Interviewer: The binder covers a surface of the regulatory protein RecX where hydrophobic side chains lie among lysines and arginines.

The target is: MDKSYEKALKYCLNLLSKQDYPELEIRKKLEKKGNDNDTIEKIINYLKGKNYLNDRAFMARLVEKYTKIEPAGKLFIAAKLEGRGFTEKDYSEILSGLDETKLAKAAMAYRKKSKPKDKDKFNNAQYWGKYLVLRGFEYDIIEKITDGMKEEF

The starting minibinder, 63 residues long, is: MSLEEKLKQAKNFKEKMEILAQYGIGTKLVSLMEDNEEIADGDYSEEDFRRIARLALEQLNAQ

The predicted pose of the binder on its target:
Amino acid sequence: MDKSYEKALKYCLNLLSKQDYPELEIRKKLEKKGNDNDTIEKIINYLKGKNYLNDRAFMARLVEKYTKIEPAGKLFIAAKLEGRGFTEKDYSEILSGLDETKLAKAAMAYRKKSKPKDKDKFNNAQYWGKYLVLRGFEYDIIEKITDGMKEEF
Amino acid sequence: MSLEEKLKQAKNFKEKMEILAQYGIGTKLVSLMEDNEEIADGDYSEEDFRRIARLALEQLNAQ
């Protein structure tokens, strides 16, 4: 049995026992440990076969967090995915199915619940525009949502 | 005219959003805003917003 393979596999299993990782991050960690390409590919294929690595599931869990728990827009979710090494090619289909108008309304509801002392500002277009920009909603959605509110210069 | 100057001259929030859409800086702007604690709570000034929008454009163009 290959001792180098077993050592590298044990390393990966320890990492994955503590949190989920994208495949690319596991590859980079194995490269930093000095593993050759053949060993890395064998480990990645084993982990994928056991469903310990699943990039589609990783992205789906991140999208669920920022749509169901802490609502955010496509730009915010894309920025989070890019921070984990995913590219637009990786995530564009998943994000294309999101109803950003519905998400923006959910984000506003979440903000009202989390910042009740801001109640005096909840009818102000600038307040919501600033918040929705921060939450990464696309600009045409923010424009649509705020168009009927009180405007300030 | 610069991005900052266009944003400063915008008459309302709608015009600001139209300007930002033209520059395509969305994910970079959000990333920079999230990394800045003074801005991340949503209590940021117009001057800070314009400065961060300029930084986002500069970083995008430097790639």
């Amino acid at each position: 049995m290959d001792k180098s393979y077993e050592k590298a596999l044990k390393y990966c299993l320890n990492l994955l026992s503590k949190q989920d990782y994208p495949e690319l991050e596991i590859r980079k960690k194995l490269e930093k440990k000095g593993n050759d390409n053949d060993t890395i590919e064998k480990i990645i294929n084993y982990l994928k076969g056991k469903n310990y690595l699943n990039d589609r599931a990783f992205m789906a869990r991140l999208v669920e967090k920022y749509t169901k728990i802490e609502p955010a827009g496509k730009l915010f979710i894309a920025a989070k995915l890019e921070g984990r090494g995913f590219t637009e090619k990786d995530y564009s289909e998943i994000l294309s199915g999101l109803d950003e108008t519905k998400l923006a309304k959910a984000a506003m509801a979440y903000r009202k619940k989390s910042k009740p002392k801001d109640k005096d500002k909840f009818n102000n277009a600038q307040y919501w525009g600033k918040y929705l920009v921060l939450r990464g909603f696309e600009y045409d959605i923010i424009e649509k949502i705020t168009d009927g509110m009180k405007e300030e210069f | 005219m610069s991005l900052e100057e266009k944003l400063k001259q915008a008459k309302n929030f709608k015009e600001k959003m139209e300007i930002l859409a033209q520059y395509g800086i969305g994910t970079k702007l959000v990333s920079l805003m999230e990394d800045n604690e003074e801005i991340a709570d949503g209590d940021y000034s117009e001057e800070d917003f314009r400065r961060i929008a300029r930084l986002a454009l500069e970083q995008l163009n430097a790639q």

What kind of evidence do we have?

Designer: Every structure, and every gain, loss or tie, is computed rather than measured. Each design makes one change to the reference, the best binder so far.

Interviewer: Is M to L at position 17 predicted to strengthen or weaken binding?

Designer: Predicted to weaken it greatly. In the binder's second helix, M17 rests against target V133 and Y139. The leucine design has no reliable placement, perhaps because a shorter, branched side chain cannot follow methionine's path.

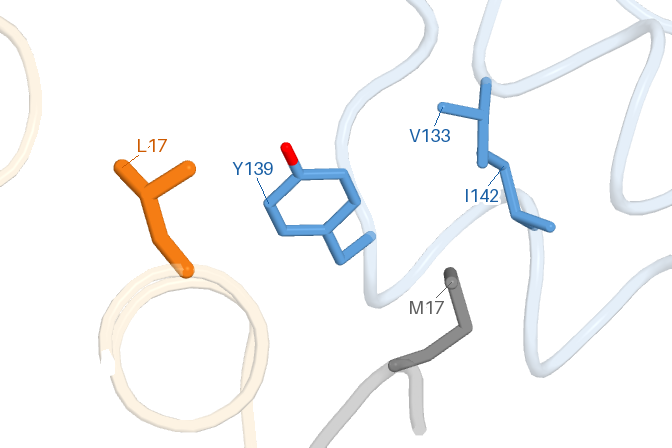
M to L at position 17, overlaid on the earlier pose near V133, Y139 and I142, with the old side chain gray, the new one orange and target residues blue. Here and below, any dashes link polar atoms that lie close in one sampled model; some don't hold up in repeat predictions, and the text doesn't count them.

Interviewer: True or false: A to L at position 21 strengthens binding.

Designer: False; predicted binding gets weaker. This alanine, also in helix 2, only grazes target Y139. Leucine leaves the docking uncertain, so extra bulk may be unwelcome.

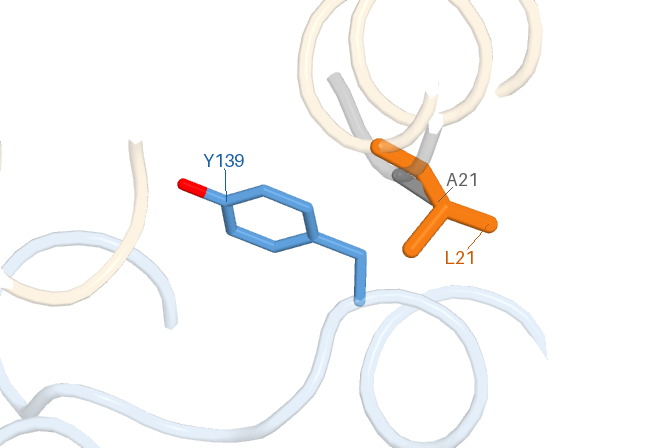
A to L at position 21, beside target Y139.

Interviewer: Does G to D at position 26 reduce affinity?

Designer: Yes, predicted affinity drops sharply. The glycine, in helix 3, brushes target L75 and Y139. No dependable complex emerges with aspartate, which plausibly forces a charge against those hydrophobic neighbors.

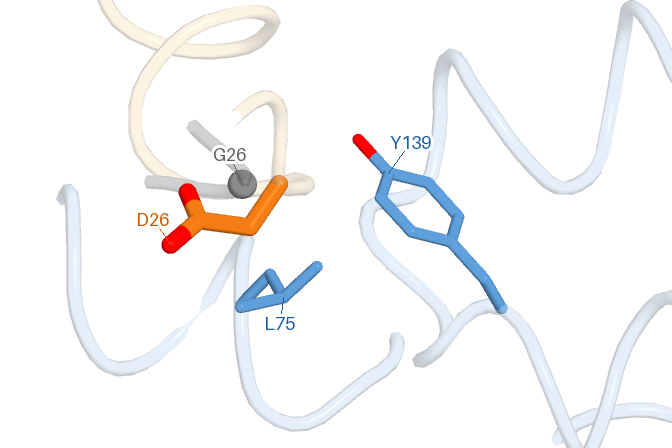
G to D at position 26, overlaid on the earlier pose near target L75 and Y139.

Interviewer: Classify the effect of M to A at position 33: increased, decreased or unchanged binding?

Designer: Increased, in the prediction, and this becomes the reference. Methionine in helix 3 touches target V133 and L134; alanine keeps only L134. However, binder L29 and Y44 now reach L134 too, while a few contacts elsewhere lapse. The smaller residue may let its neighbors settle around that leucine.

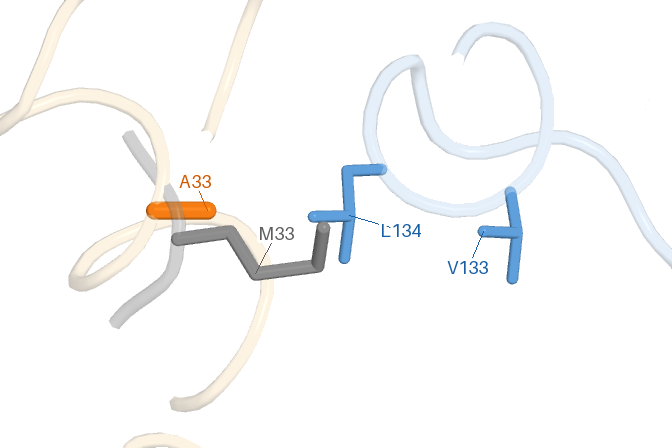
M to A at position 33, with target V133 and L134.

Interviewer: Should I expect D to N at position 41 to boost binding?

Designer: Yes, a boost is predicted, and we carry it forward. The aspartate in helix 4 forms salt bridges with target R111 and K115. Asparagine instead lies against R111 and makes a backbone hydrogen bond with target Y127. Binder E37 takes over K115 and binder D43 pairs with target K121, so neighboring acids may compensate for the lost charge.

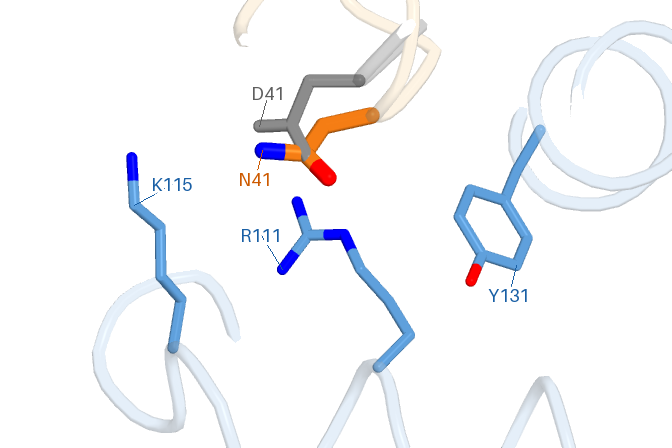
D to N at position 41, with target R111, K115 and Y131.

Interviewer: Can V to A at position 30 out-bind the reference?

Designer: No, it is predicted to fall far short. From helix 3, valine nestles against target L75 and F76. Alanine yields no trustworthy pose, probably because it leaves that hydrophobic patch underfilled.

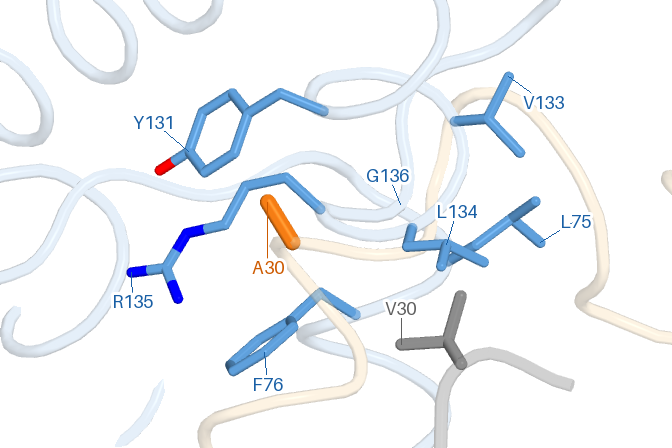
V to A at position 30, overlaid on the earlier pose near target L75, F76 and L134.

Interviewer: Would S to R at position 31 strengthen or weaken binding?

Designer: Weaken it substantially, by the prediction. This helix 3 serine just skims target A79. With arginine the binder shifts, the new side chain hardly meets target Q126, and binder F13 and K14 leave target Y139. A long, positive residue may be awkward on this lysine-rich surface.

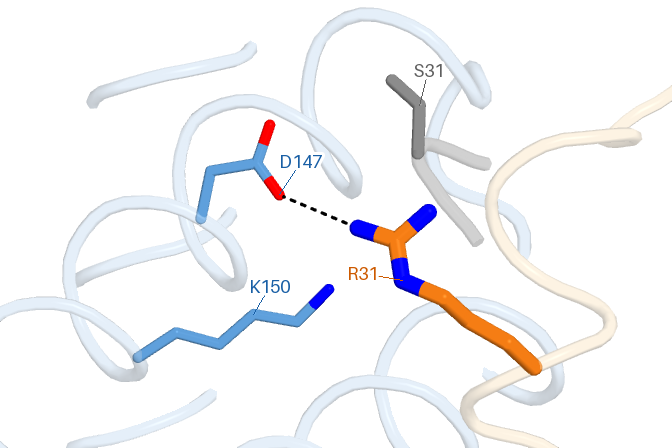
S to R at position 31, with the old binder overlaid on the new pose near target D147 and K150.

Interviewer: True or false: A to K at position 21 improves binding.

Designer: False; modelled binding is much weaker. Alanine has no consistent contact here, whereas lysine lies on target Y139 and forms a salt bridge with target D140. But binder F13 and K14 lose Y139. As with leucine, a larger residue may disturb the packing around that ring.

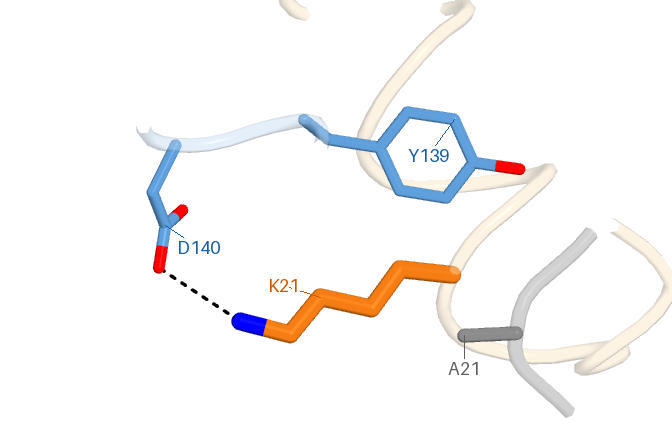
A to K at position 21, with target Y139 and D140.

Interviewer: On the current reference, does M to L at position 17 reduce affinity?

Designer: Yes, computed affinity again falls steeply. Methionine still spans target V133 and Y139, and leucine still gives no convincing placement. The changes at 33 and 41 do not seem to relax that preference.

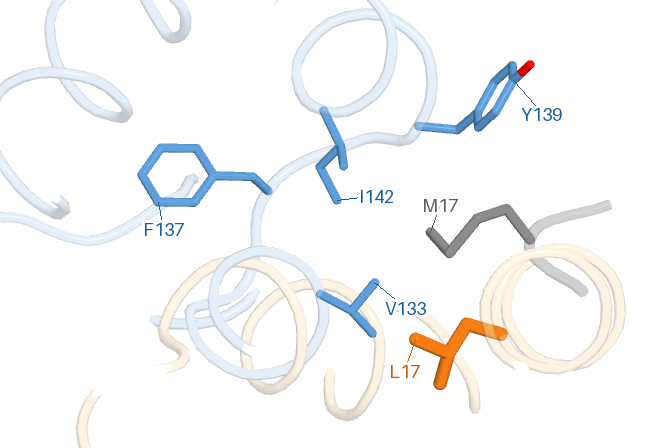
M to L at position 17, overlaid on the earlier pose near target V133, F137, Y139 and I142.

Interviewer: How would you classify binding after F to I at position 13?

Designer: As greatly decreased in the model. The phenylalanine in helix 2 covers target G129, V133, Y139 and I142. Isoleucine keeps G129 and V133 but misses the others, suggesting that the ring's breadth matters.

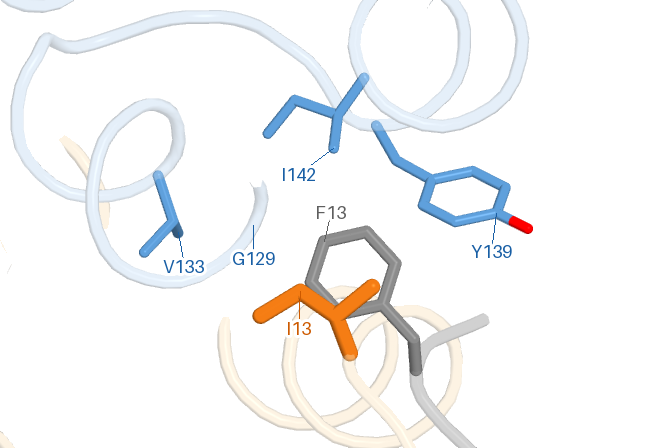
F to I at position 13, with target G129, V133, Y139 and I142.

Interviewer: Should I expect a boost from A to G at position 33?

Designer: No, expect a large decline. Alanine's methyl group touches target L134, and without it the pose is uncertain. Glycine removes that contact and may also loosen the helix, so this position seems to want a small side chain that is still there.

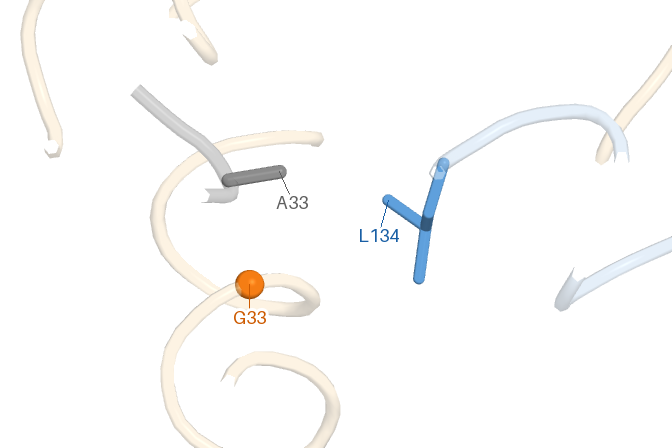
A to G at position 33, beside target L134.

Interviewer: Can V to I at position 30 beat the reference?

Designer: No, predicted binding is far poorer. Isoleucine keeps valine's contacts with target L75 and F76 and adds A79 and L134. Meanwhile, binder E37 loses target K115, and binder N41 switches its backbone hydrogen bond from target Y127 to R111. With alanine also faring badly, the site appears sized for valine.

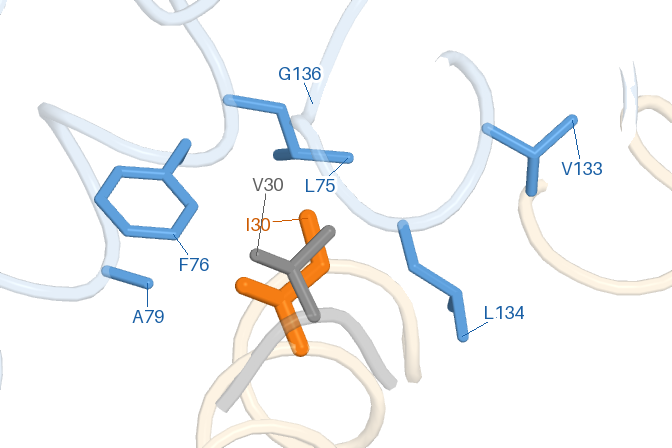
V to I at position 30, with target L75, F76, A79 and L134.

Interviewer: Is D to V at position 43 predicted to strengthen or weaken binding?

Designer: To weaken it markedly. This loop aspartate sits near the like-charged target D118 but forms a salt bridge with target K121. Valine makes no lasting contact, and binder E37 loses target K115. The attraction apparently outweighs the repulsion.

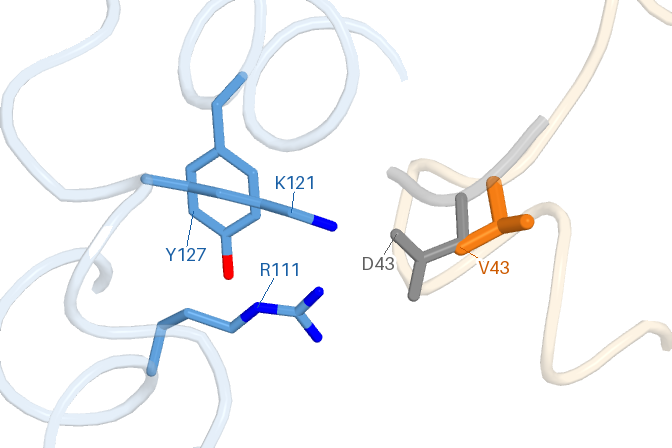
D to V at position 43, with target R111, K121 and Y127.

Interviewer: True or false: Y to F at position 44 strengthens binding.

Designer: False; it is predicted to be far weaker. Both rings, in the same loop, lie against target K130 and L134, and the binder's backbone hydrogen bond to K130 survives. Phenylalanine lacks the hydroxyl that bonds to K130's backbone, a likely cause, though binder F13 and T27 also lose contacts.

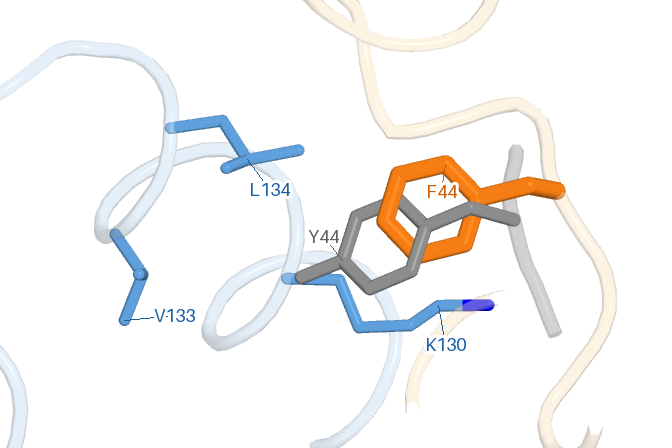
Y to F at position 44, with target K130, V133 and L134.

Interviewer: Does E to A at position 34 reduce affinity?

Designer: No, predicted affinity rises, making this the reference. Glutamate in helix 3 touches target F76 and forms a salt bridge with target K80. With alanine the binder shifts, placing this residue against F76, A79 and K80, with a backbone hydrogen bond to K80. Binder T27 loses contacts, while binder N12 reaches target E151 and binder K16 bonds to target Q126. A snugger fit may repay the lost salt bridge.

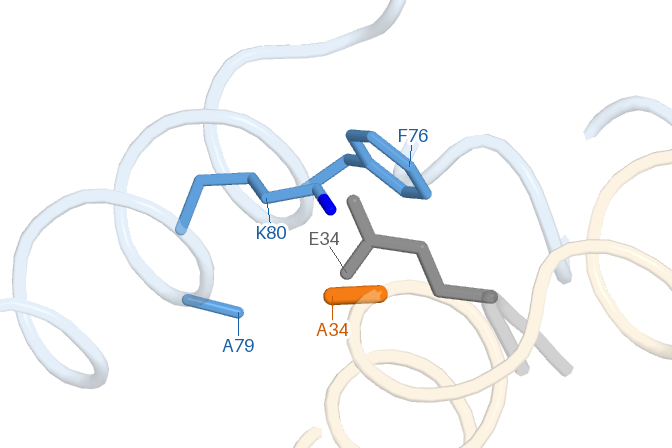
E to A at position 34, with the old binder overlaid on the new pose near target F76, A79 and K80.

Interviewer: In this pose, classify the effect of M to L at position 17.

Designer: Predicted binding is decreased. Leucine keeps target Y139 and finds F153, but gives up V133, and binder F13 loses target I142. The penalty is milder than before, yet methionine's flexible reach still seems the better match.

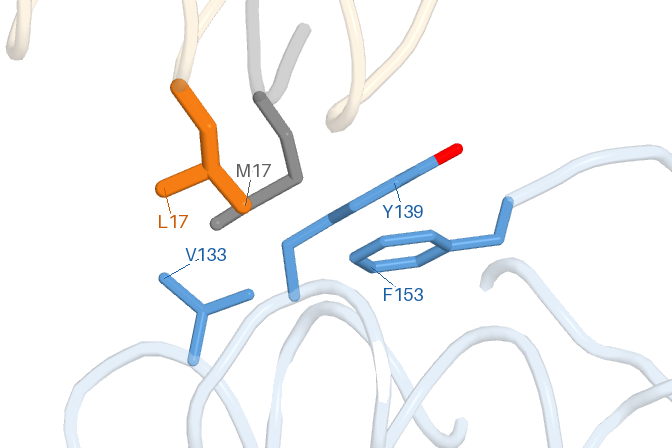
M to L at position 17, with target V133, Y139 and F153.

Interviewer: Should I expect A to I at position 34 to boost binding?

Designer: No, expect a steep decline. Isoleucine touches target F76, A79 and K80 as alanine does, but the backbone hydrogen bond disappears, along with the new contacts of binder N12 and K16. Its bulk probably prevents the close approach that alanine allows.

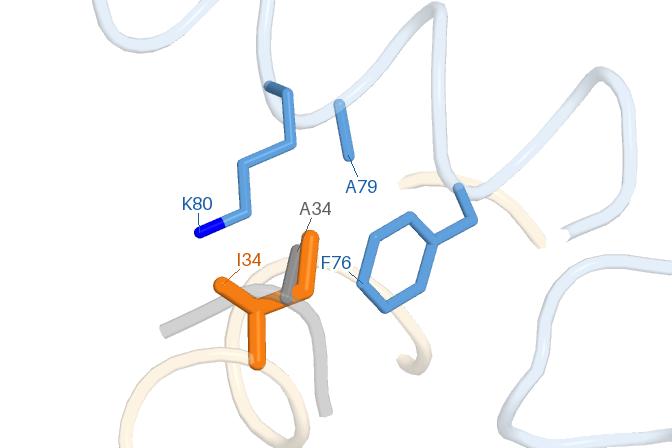
A to I at position 34, with target F76, A79 and K80.

Interviewer: Can N to S at position 12 out-bind the reference?

Designer: No, the prediction is roughly a tie, so asparagine stays. Either small polar residue, in the loop before helix 2, rests against target E151.

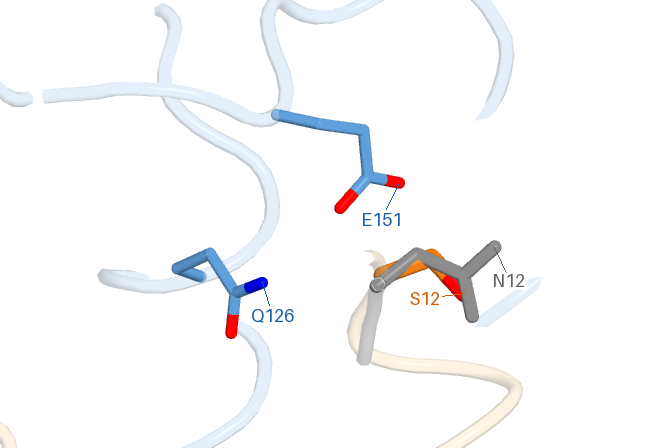
N to S at position 12, with target Q126 and E151.

Interviewer: Which design comes out best overall?

Designer: The one combining M to A at position 33, D to N at position 41 and E to A at position 34. It is predicted to bind far better than the start, with a confidently modelled interface.

Its sequence is: MSLEEKLKQAKNFKEKMEILAQYGIGTKLVSLAADNEEIANGDYSEEDFRRIARLALEQLNAQ

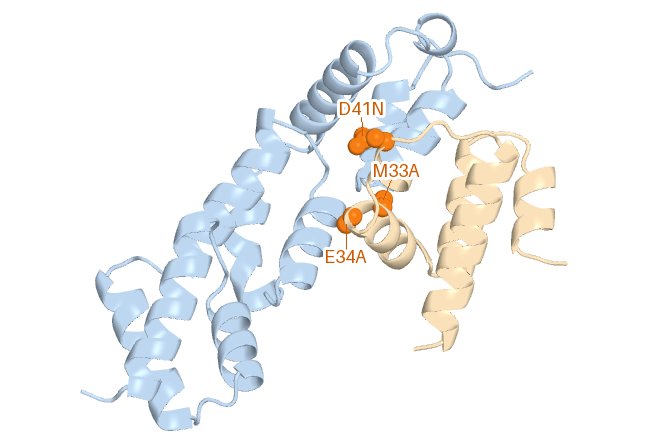
The final complex, with the target pale blue, the binder pale orange and side chains that differ from the start as orange spheres.

Interviewer: So what does this target want from a binder?

Designer: The predictions favor closely fitted hydrophobic side chains: a broad aromatic ring at binder position 13 and methionine at 17 over target V133 and Y139, and valine at 30 against target L75 and F76. They favor alanine at 33 and 34, facing target L134 and the F76-to-K80 stretch.

Among the polar contacts, they favor neutral asparagine at 41 and an acid at 43, which finally pairs with target R111 and K115. Tyrosine is preferred at 44, against target K130 and L134, although its hydroxyl bond is absent from the final pose. Position 12 accepts asparagine or serine.

They argue against enlarging the small residues at 21, 26, 31 and 34, resizing valine 30, or putting glycine at 33. An added contact or salt bridge is no guarantee of better predicted binding if the surrounding fit suffers.